# Nanobody variants against a PRC-barrel domain protein

A methionine on a β-strand offers a greasy foothold amid the aspartates of this site, which lies on a PRC-barrel domain-containing protein from Hyphomicrobiales. The binder is a 117-residue nanobody.

Target sequence: MTAFTTKTFHVALLSAGLFAGTAFAQTAGLVDVDDSVMVPPFNVTVDDLDDMDVYDAAGTEIGEIEEVVGTDANTPTAFVVDFDGEGYGDEERVIGLENFAMDGARMTLSLDAAGVATMPMDD

Starting nanobody: QLQLVESGGGLVQAGGSLRLSCTASGSADAMGWFRQGPGKEREFVAVIFIFFGSEYYVDSVKGRFTISRDNAKNTLYLQMNSLKSEDTAVYYCAAWRKPGKGTSEYWGKGTRVTVSS

Predicted complex (target, then binder):
């Protein structure tokens, strides 16, 4: 009787939902960041950013920062922006921090209206 | 209304230092400095958020300029070191209040800084 040696080695099963390499729903897994947390690259706190006005590149006020969100309460990754409905819609959108530059106590968004329309809504 | 009065501008040689002051008639949630050079648009320089004391600077002044505030005097400062000719501008004090929704923005009349080579 010939014994067939099983050569199958299984790597331990990992919960895919807990690893940084999974693209969990890019906005559904985001949580509010704590008010005292410093937010790179601006190096101001979440509290400083809350309700800050958002302008487009032409200098037109287009909305405000409703919320700072991230992968956990200490790790900011995006702003939830509440748009005024003047060509940018009136939805809330989740927009990564890299799309913003701080200009005094206000933010300038580098995306145009078409770019904003591609961003996830935050209901 | 919040009133802002700048002072401390003047003529200084390149490499020199100058300190600007801005006295506010009341409290603000954030205060900052902007500048407008000859023939240029007004540009952001630095801001301080009053409650946590967070500071933010434009890259061109980082490491040379320091923003600070004396809360008891409602006075904002800008310490400018290692001054360059490109720092020549009218410097404006600005303040922001968030009394609920939206932000109110206030401006001073400016103080002139001239950096000579």
């Amino acid at each position: 009787m010939t014994a067939f040696t099983t050569k199958t080695f299984h790597v331990a099963l990992l919960s895919a939902g807990l690893f940084a390499g999974t693209a969990f729903a890019q906005t559904a897994g985001l949580v509010d960041v704590d008010d005292s947390v410093m937010v790179p690259p601006f190096n101001v706190t979440v509290d400083d950013l809350d309700d800050m006005d958002v302008y487009d590149a032409a200098g037109t006020e287009i909305g405000e920062i409703e919320e700072v969100v991230g992968t956990d309460a200490n790790t900011p990754t995006a702003f939830v922006v509440d748009f005024d409905g003047e060509g940018y819609g009136d939805e809330e959108r989740v927009i990564g921090l890299e799309n913003f530059a701080m200009d005094g106590a206000r933010m300038t968004l580098s995306l145009d209206a078409a770019g904003v329309a591609t961003m996830p809504m935050d209901d | 209304q919040l009133q802002l009065v700048e002072s401390g501008g003047g003529l200084v040689q390149a490499g020199g230092s100058l300190r600007l002051s801005c006295t506010a008639s009341g409290s603000a949630d954030a205060m900052g400095w902007f500048r407008q050079g000859p023939g240029k648009e007004r540009e952001f320089v630095a801001v301080i958020f009053i409650f946590f004391g967070s500071e933010y600077y434009v890259d061109s002044v980082k490491g040379r300029f320091t923003i600070s505030r004396d809360n008891a005097k409602n006075t904002l400062y800008l310490q400018m070191n290692s001054l360059k000719s490109e720092d020549t501008a009218v410097y404006y004090c600005a303040a922001w209040r968030k009394p609920g929704k939206g932000t109110s923005e206030y401006w001073g009349k400016g103080t002139r800084v001239t950096v000579s080579s």

All structures and mutation effects here are inferred from computer predictions, not measured. Numbering is sequential along each chain, with no antibody scheme, and mutations are always in the binder.

## F49R and Y56R

If F49R and Y56R are introduced, predicted binding weakens sharply. Binder F49 lies against target V44, D48, M52, M102 and A105, and binder Y56 against target F42 and M102. The new design has no reliable placement, plausibly because two charges enter a largely nonpolar patch.

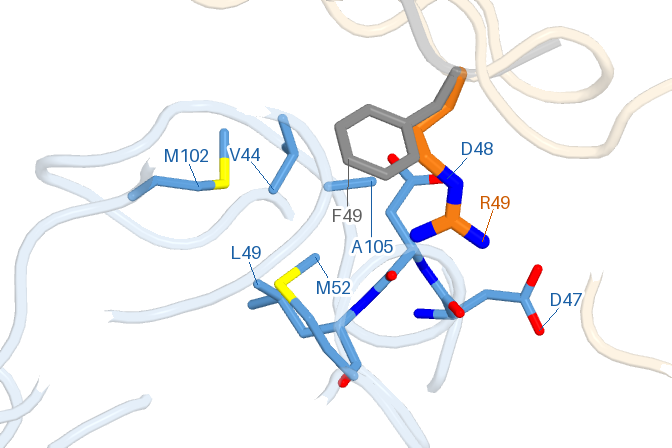
F49R overlaid on the earlier pose near target V44, M52 and M102, with the old side chain gray, the new one orange and target residues blue. These views use one predicted model apiece and draw its polar contacts as dashes; the text goes by what most predictions agree on, which may be fewer bonds.

## F49Y and G102V

Incorporating F49Y and G102V is expected to reduce affinity greatly. Binder G102 has no stable contact to lose, and the new complex is uncertain. The tyrosine hydroxyl may fit poorly in the patch, or valine may restrict the binder's loop.

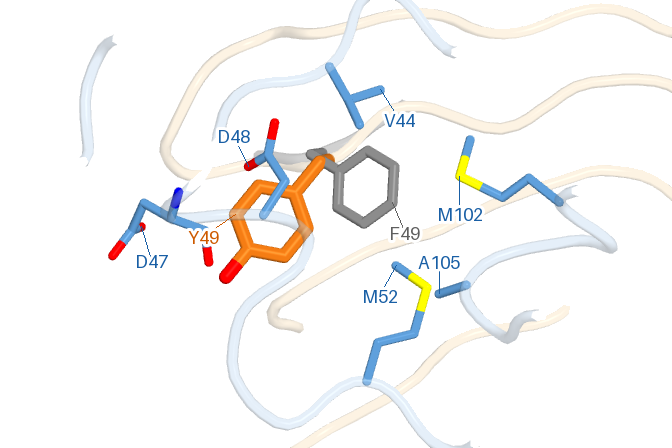
F49Y overlaid on the earlier pose, near target V44, M52 and M102.

## F49Y and S54N

For F49Y with S54N, the predicted call is much weaker binding. Binder S54 touches target V44 and hydrogen-bonds to target D48. Enlarging two residues that share these partners could crowd them, though no dependable structure emerges to show it.

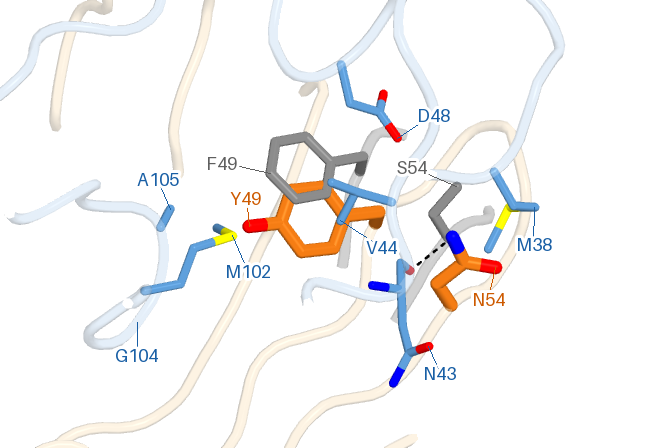
F49Y and S54N with target V44, D48 and M102.

## F51K and G102R

If F51K and G102R are introduced, predicted binding improves greatly. Binder F51 only grazes target D47, whereas K51 forms a salt bridge with it. Binder R102, like the glycine, makes no lasting contact, and binder F52 loses its contact with target S36.

The salt bridge is the visible gain, but the arginine may also help by adding positive charge near an acidic target. Both mutations carry forward in the best design so far.

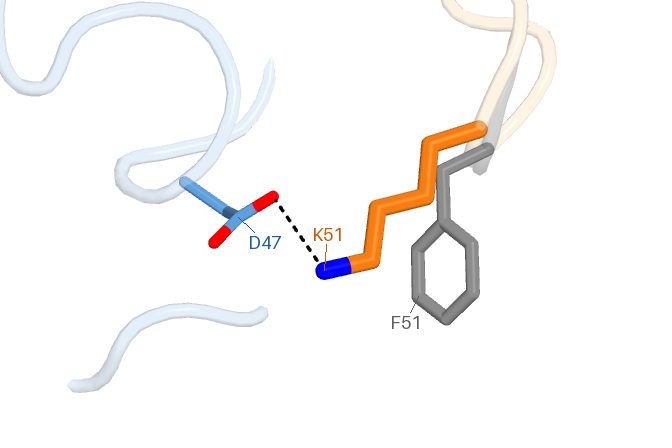
F51K with target D47.

## F49R and W96I

Incorporating F49R and W96I is predicted to reduce affinity steeply. Binder W96 rests on target G104 and A105, whose small size lets a broad ring approach the backbone. Losing this ring and that of binder F49 probably removes too much packing, and the pose becomes unreliable.

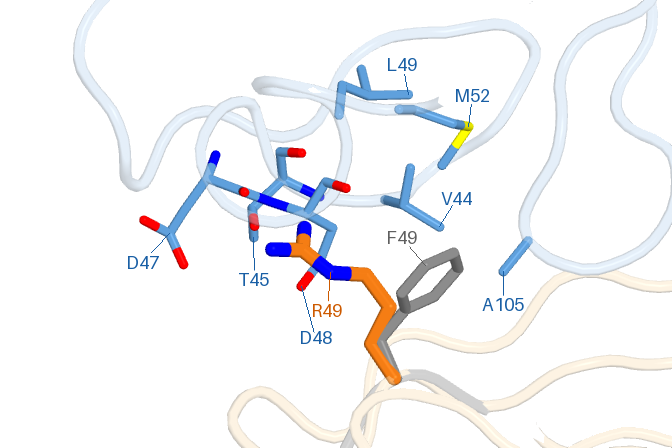
F49R overlaid on the earlier pose, near target V44, D48 and M52.

## F49R and E55D

For F49R with E55D, the prediction is much weaker binding, with no trustworthy pose. Binder E55 only brushes target F42 and N43, so suspicion falls mainly on the arginine, which replaces a well-surrounded ring.

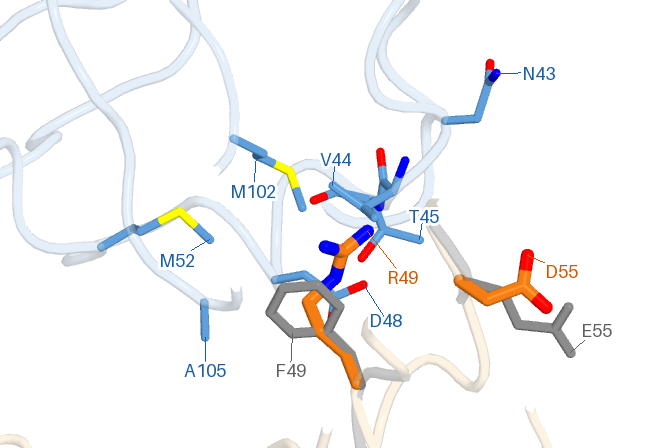
F49R and E55D overlaid on the earlier pose, near target N43, V44 and M52.

## Y56K

If Y56K is introduced alone, modelled binding weakens sharply. The lysine still touches target M102, but trades ring packing on target F42 for a hydrogen bond to its backbone.

Elsewhere, binder F34 and F44 lose target D103, and binder K98 loses its salt bridge with target D53. New contacts from binder K51, F52 and K98 do not compensate. The tyrosine seems to help seat the whole interface.

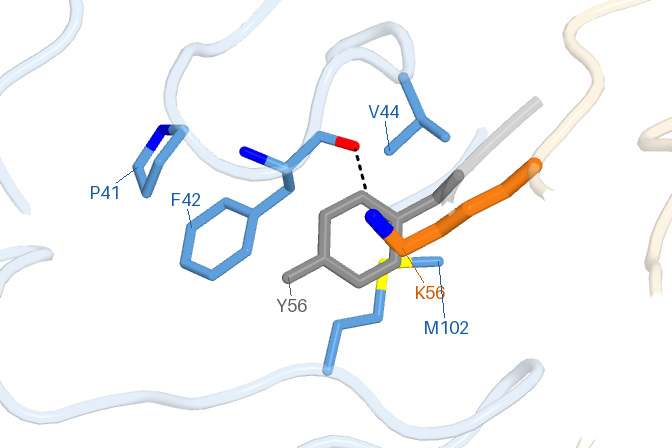
Y56K with target F42 and M102.

## V47L and S54K

Incorporating V47L and S54K is expected to cut affinity heavily. Binder V47 sits against target G104, and binder S54 bonds to target D48. Lysine might seem a match for that aspartate, but the design finds no clear placement, perhaps because one or both positions lack room.

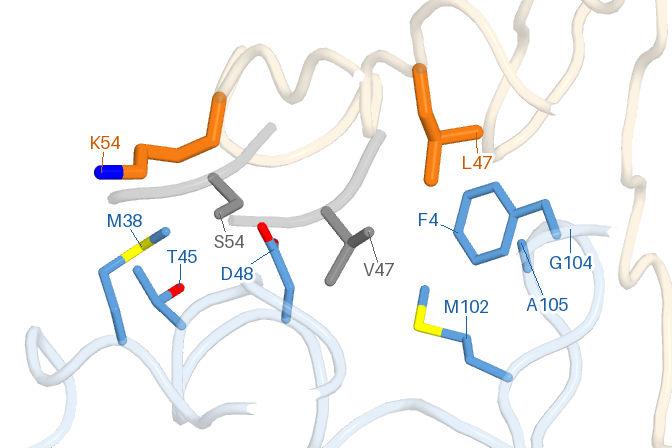
S54K and V47L with target D48 and G104.

## Y56K and K98R

For Y56K with K98R, the predicted call is a large loss of binding. Binder K98 touches target D51, bonds to its backbone and pairs with target D53. Arginine keeps the charge, but the complex is too uncertain to interpret, and Y56K alone is already costly.

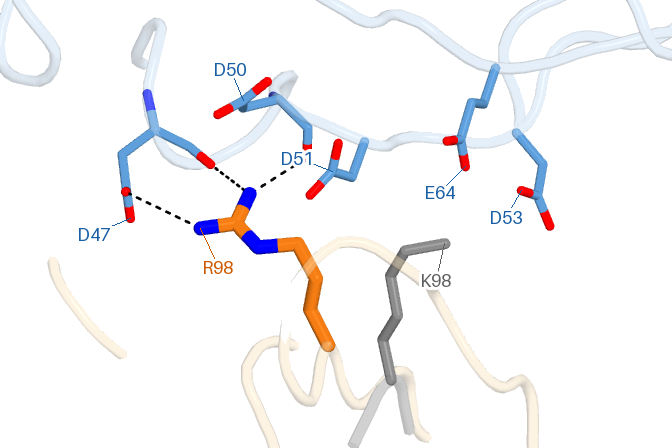
K98R with target D51, D53 and E64.

## F52N

If F52N is introduced, predicted binding improves. Binder F52 leans on target T45 and D47, while N52 hydrogen-bonds to target T45 and D48. A small polar side chain appears to suit this acidic stretch better than a ring. F52N joins the best design so far.

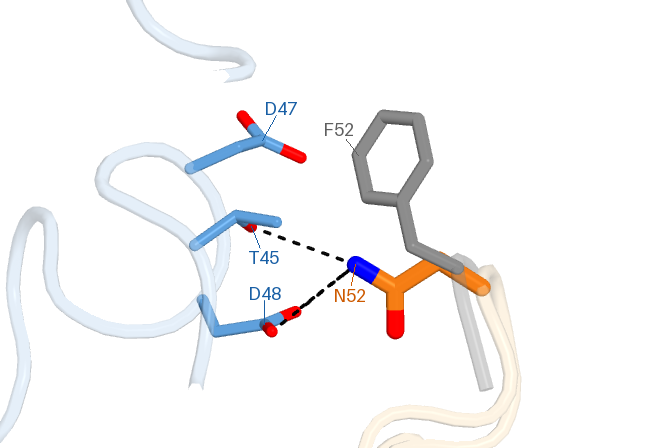
F52N with target T45, D47 and D48.

## V47S and N52Y

Incorporating V47S and N52Y is predicted to reduce affinity greatly, leaving the pose unsettled. Serine offers target G104 less nonpolar surface than valine, and tyrosine removes the amide that bonds to target T45 and D48. Either could be responsible.

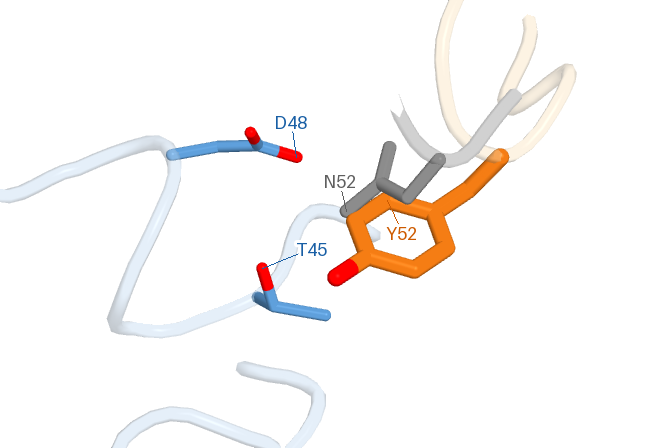
N52Y with target T45 and D48.

## F49I and K98F

For F49I with K98F, computed binding falls steeply, and no credible complex forms. Isoleucine is nonpolar but may not cover target V44 and M52 as a flat ring does. Phenylalanine, meanwhile, cannot replace the salt bridge to target D53.

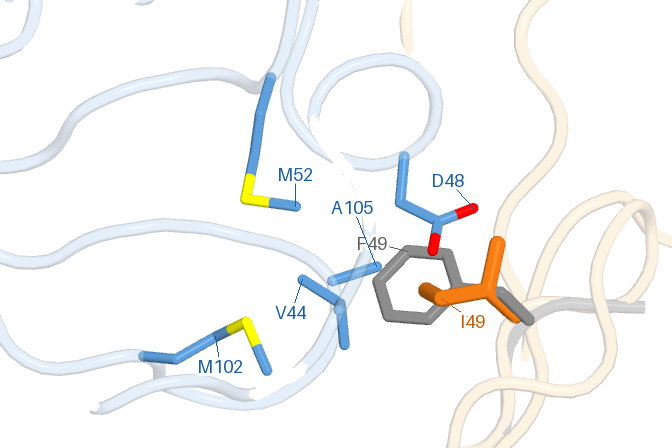
F49I overlaid on the earlier pose, near target V44, M52 and A105.

## E55T

If E55T is introduced, predicted binding stays about the same. Both side chains merely skim target F42, N43 and V44, which suggests little is at stake here. The best design so far keeps E55.

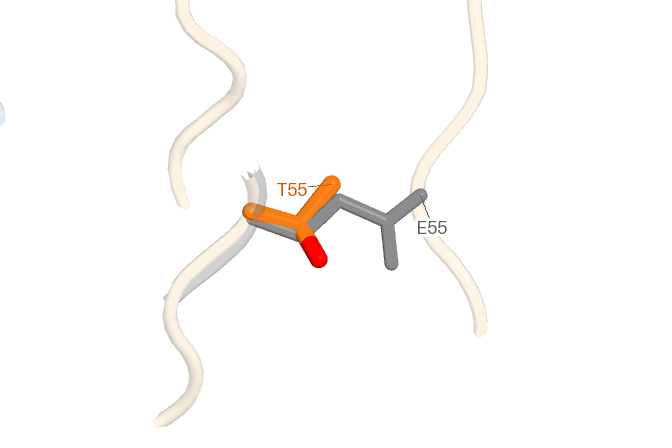
E55T, with no target residue close enough to be drawn.

## Y56F and W96V

Incorporating Y56F and W96V is expected to lower affinity severely, with no dependable pose. Phenylalanine preserves a ring for target F42, whereas valine offers far less surface to target G104 and A105. Losing the tryptophan is the likelier cause, though the tyrosine hydroxyl may also matter.

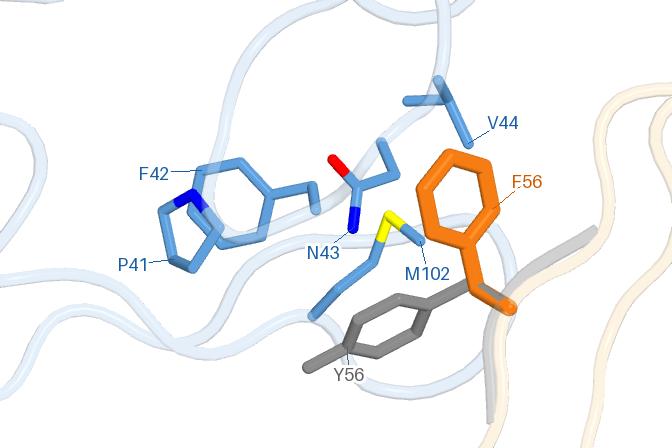
Y56F overlaid on the earlier pose, near target F42 and M102.

## N52Y and Y56I

For N52Y with Y56I, the prediction is much weaker binding. The design gives up both the amide facing target T45 and D48 and the ring against target F42 and M102. Its placement is uncertain, and the two costs cannot be separated.

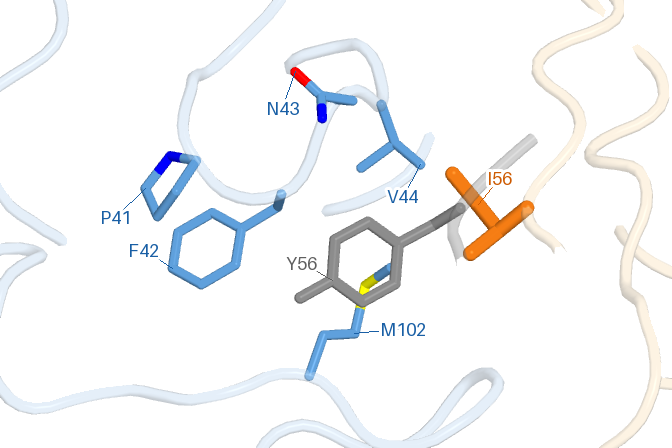
Y56I with target F42 and M102.

## N52S and S104E

If N52S and S104E are introduced, modelled binding improves. Binder S52 keeps the hydrogen bond to target D48 but not to T45, and binder F44 gains contact with target M102. Binder position 104 has no steady partner before or after. These contacts do not clearly explain the gain, and both mutations carry forward.

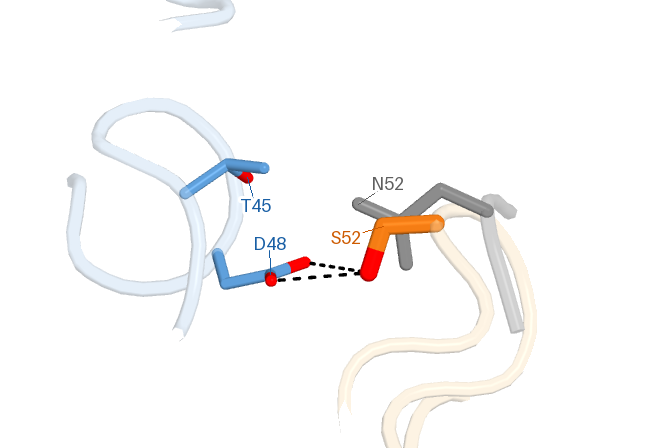
N52S with target T45 and D48.

## S52Y and Y56N

Incorporating S52Y and Y56N is predicted to reduce affinity. Binder Y52 rests on target T45 and D47 but gives up the hydrogen bond to D48. Binder N56 still touches target M102, yet bonds to the backbone of target F42 instead of packing against it. Binder F44 also loses target M102. The ring and the polar group each seem better suited to their previous places.

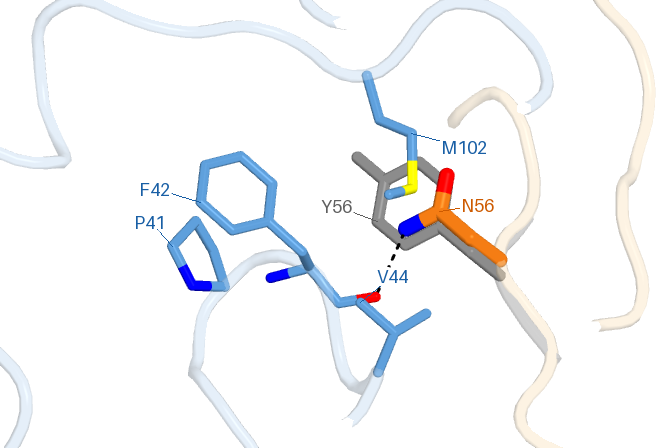
Y56N with target F42 and M102.

## The best design overall

The best design carries F51K, F52S, G102R and S104E, and is predicted to bind far better than the start, with a confidently modelled interface.

Final nanobody: QLQLVESGGGLVQAGGSLRLSCTASGSADAMGWFRQGPGKEREFVAVIFIKSGSEYYVDSVKGRFTISRDNAKNTLYLQMNSLKSEDTAVYYCAAWRKPGKRTEEYWGKGTRVTVSS

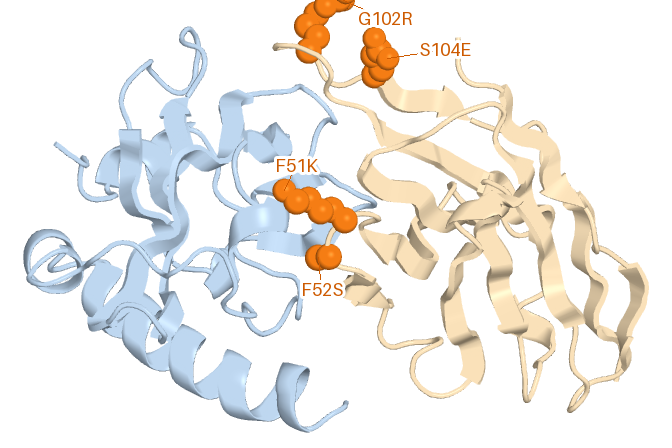
The final complex, with the target pale blue, the binder pale orange and side chains that differ from the start as orange spheres.

## What this target wants from a binder

The predictions favor an aromatic core. Binder F49 covers the patch around target V44, M52 and M102, and binder Y56 meets target F42 and M102. Binder F34, F44, V47 and W96 surround the target's D103 to A105 stretch.

At the acidic rim, they favor small hydrogen-bonding residues at binder positions 52 and 54, facing target D48, along with complementary charges. Binder K51 pairs with target D47, binder K98 with target D53 and E64, and binder E105 with target R106. Binder T103 adds a hydrogen bond to target D53.

The predictions argue against replacing binder F49, Y56 or W96, changing V47 or K98, or placing bulky residues at 52 and 54. Among these positions, only 52 and 56 are tested by single mutations, so the other cautions rest on paired changes.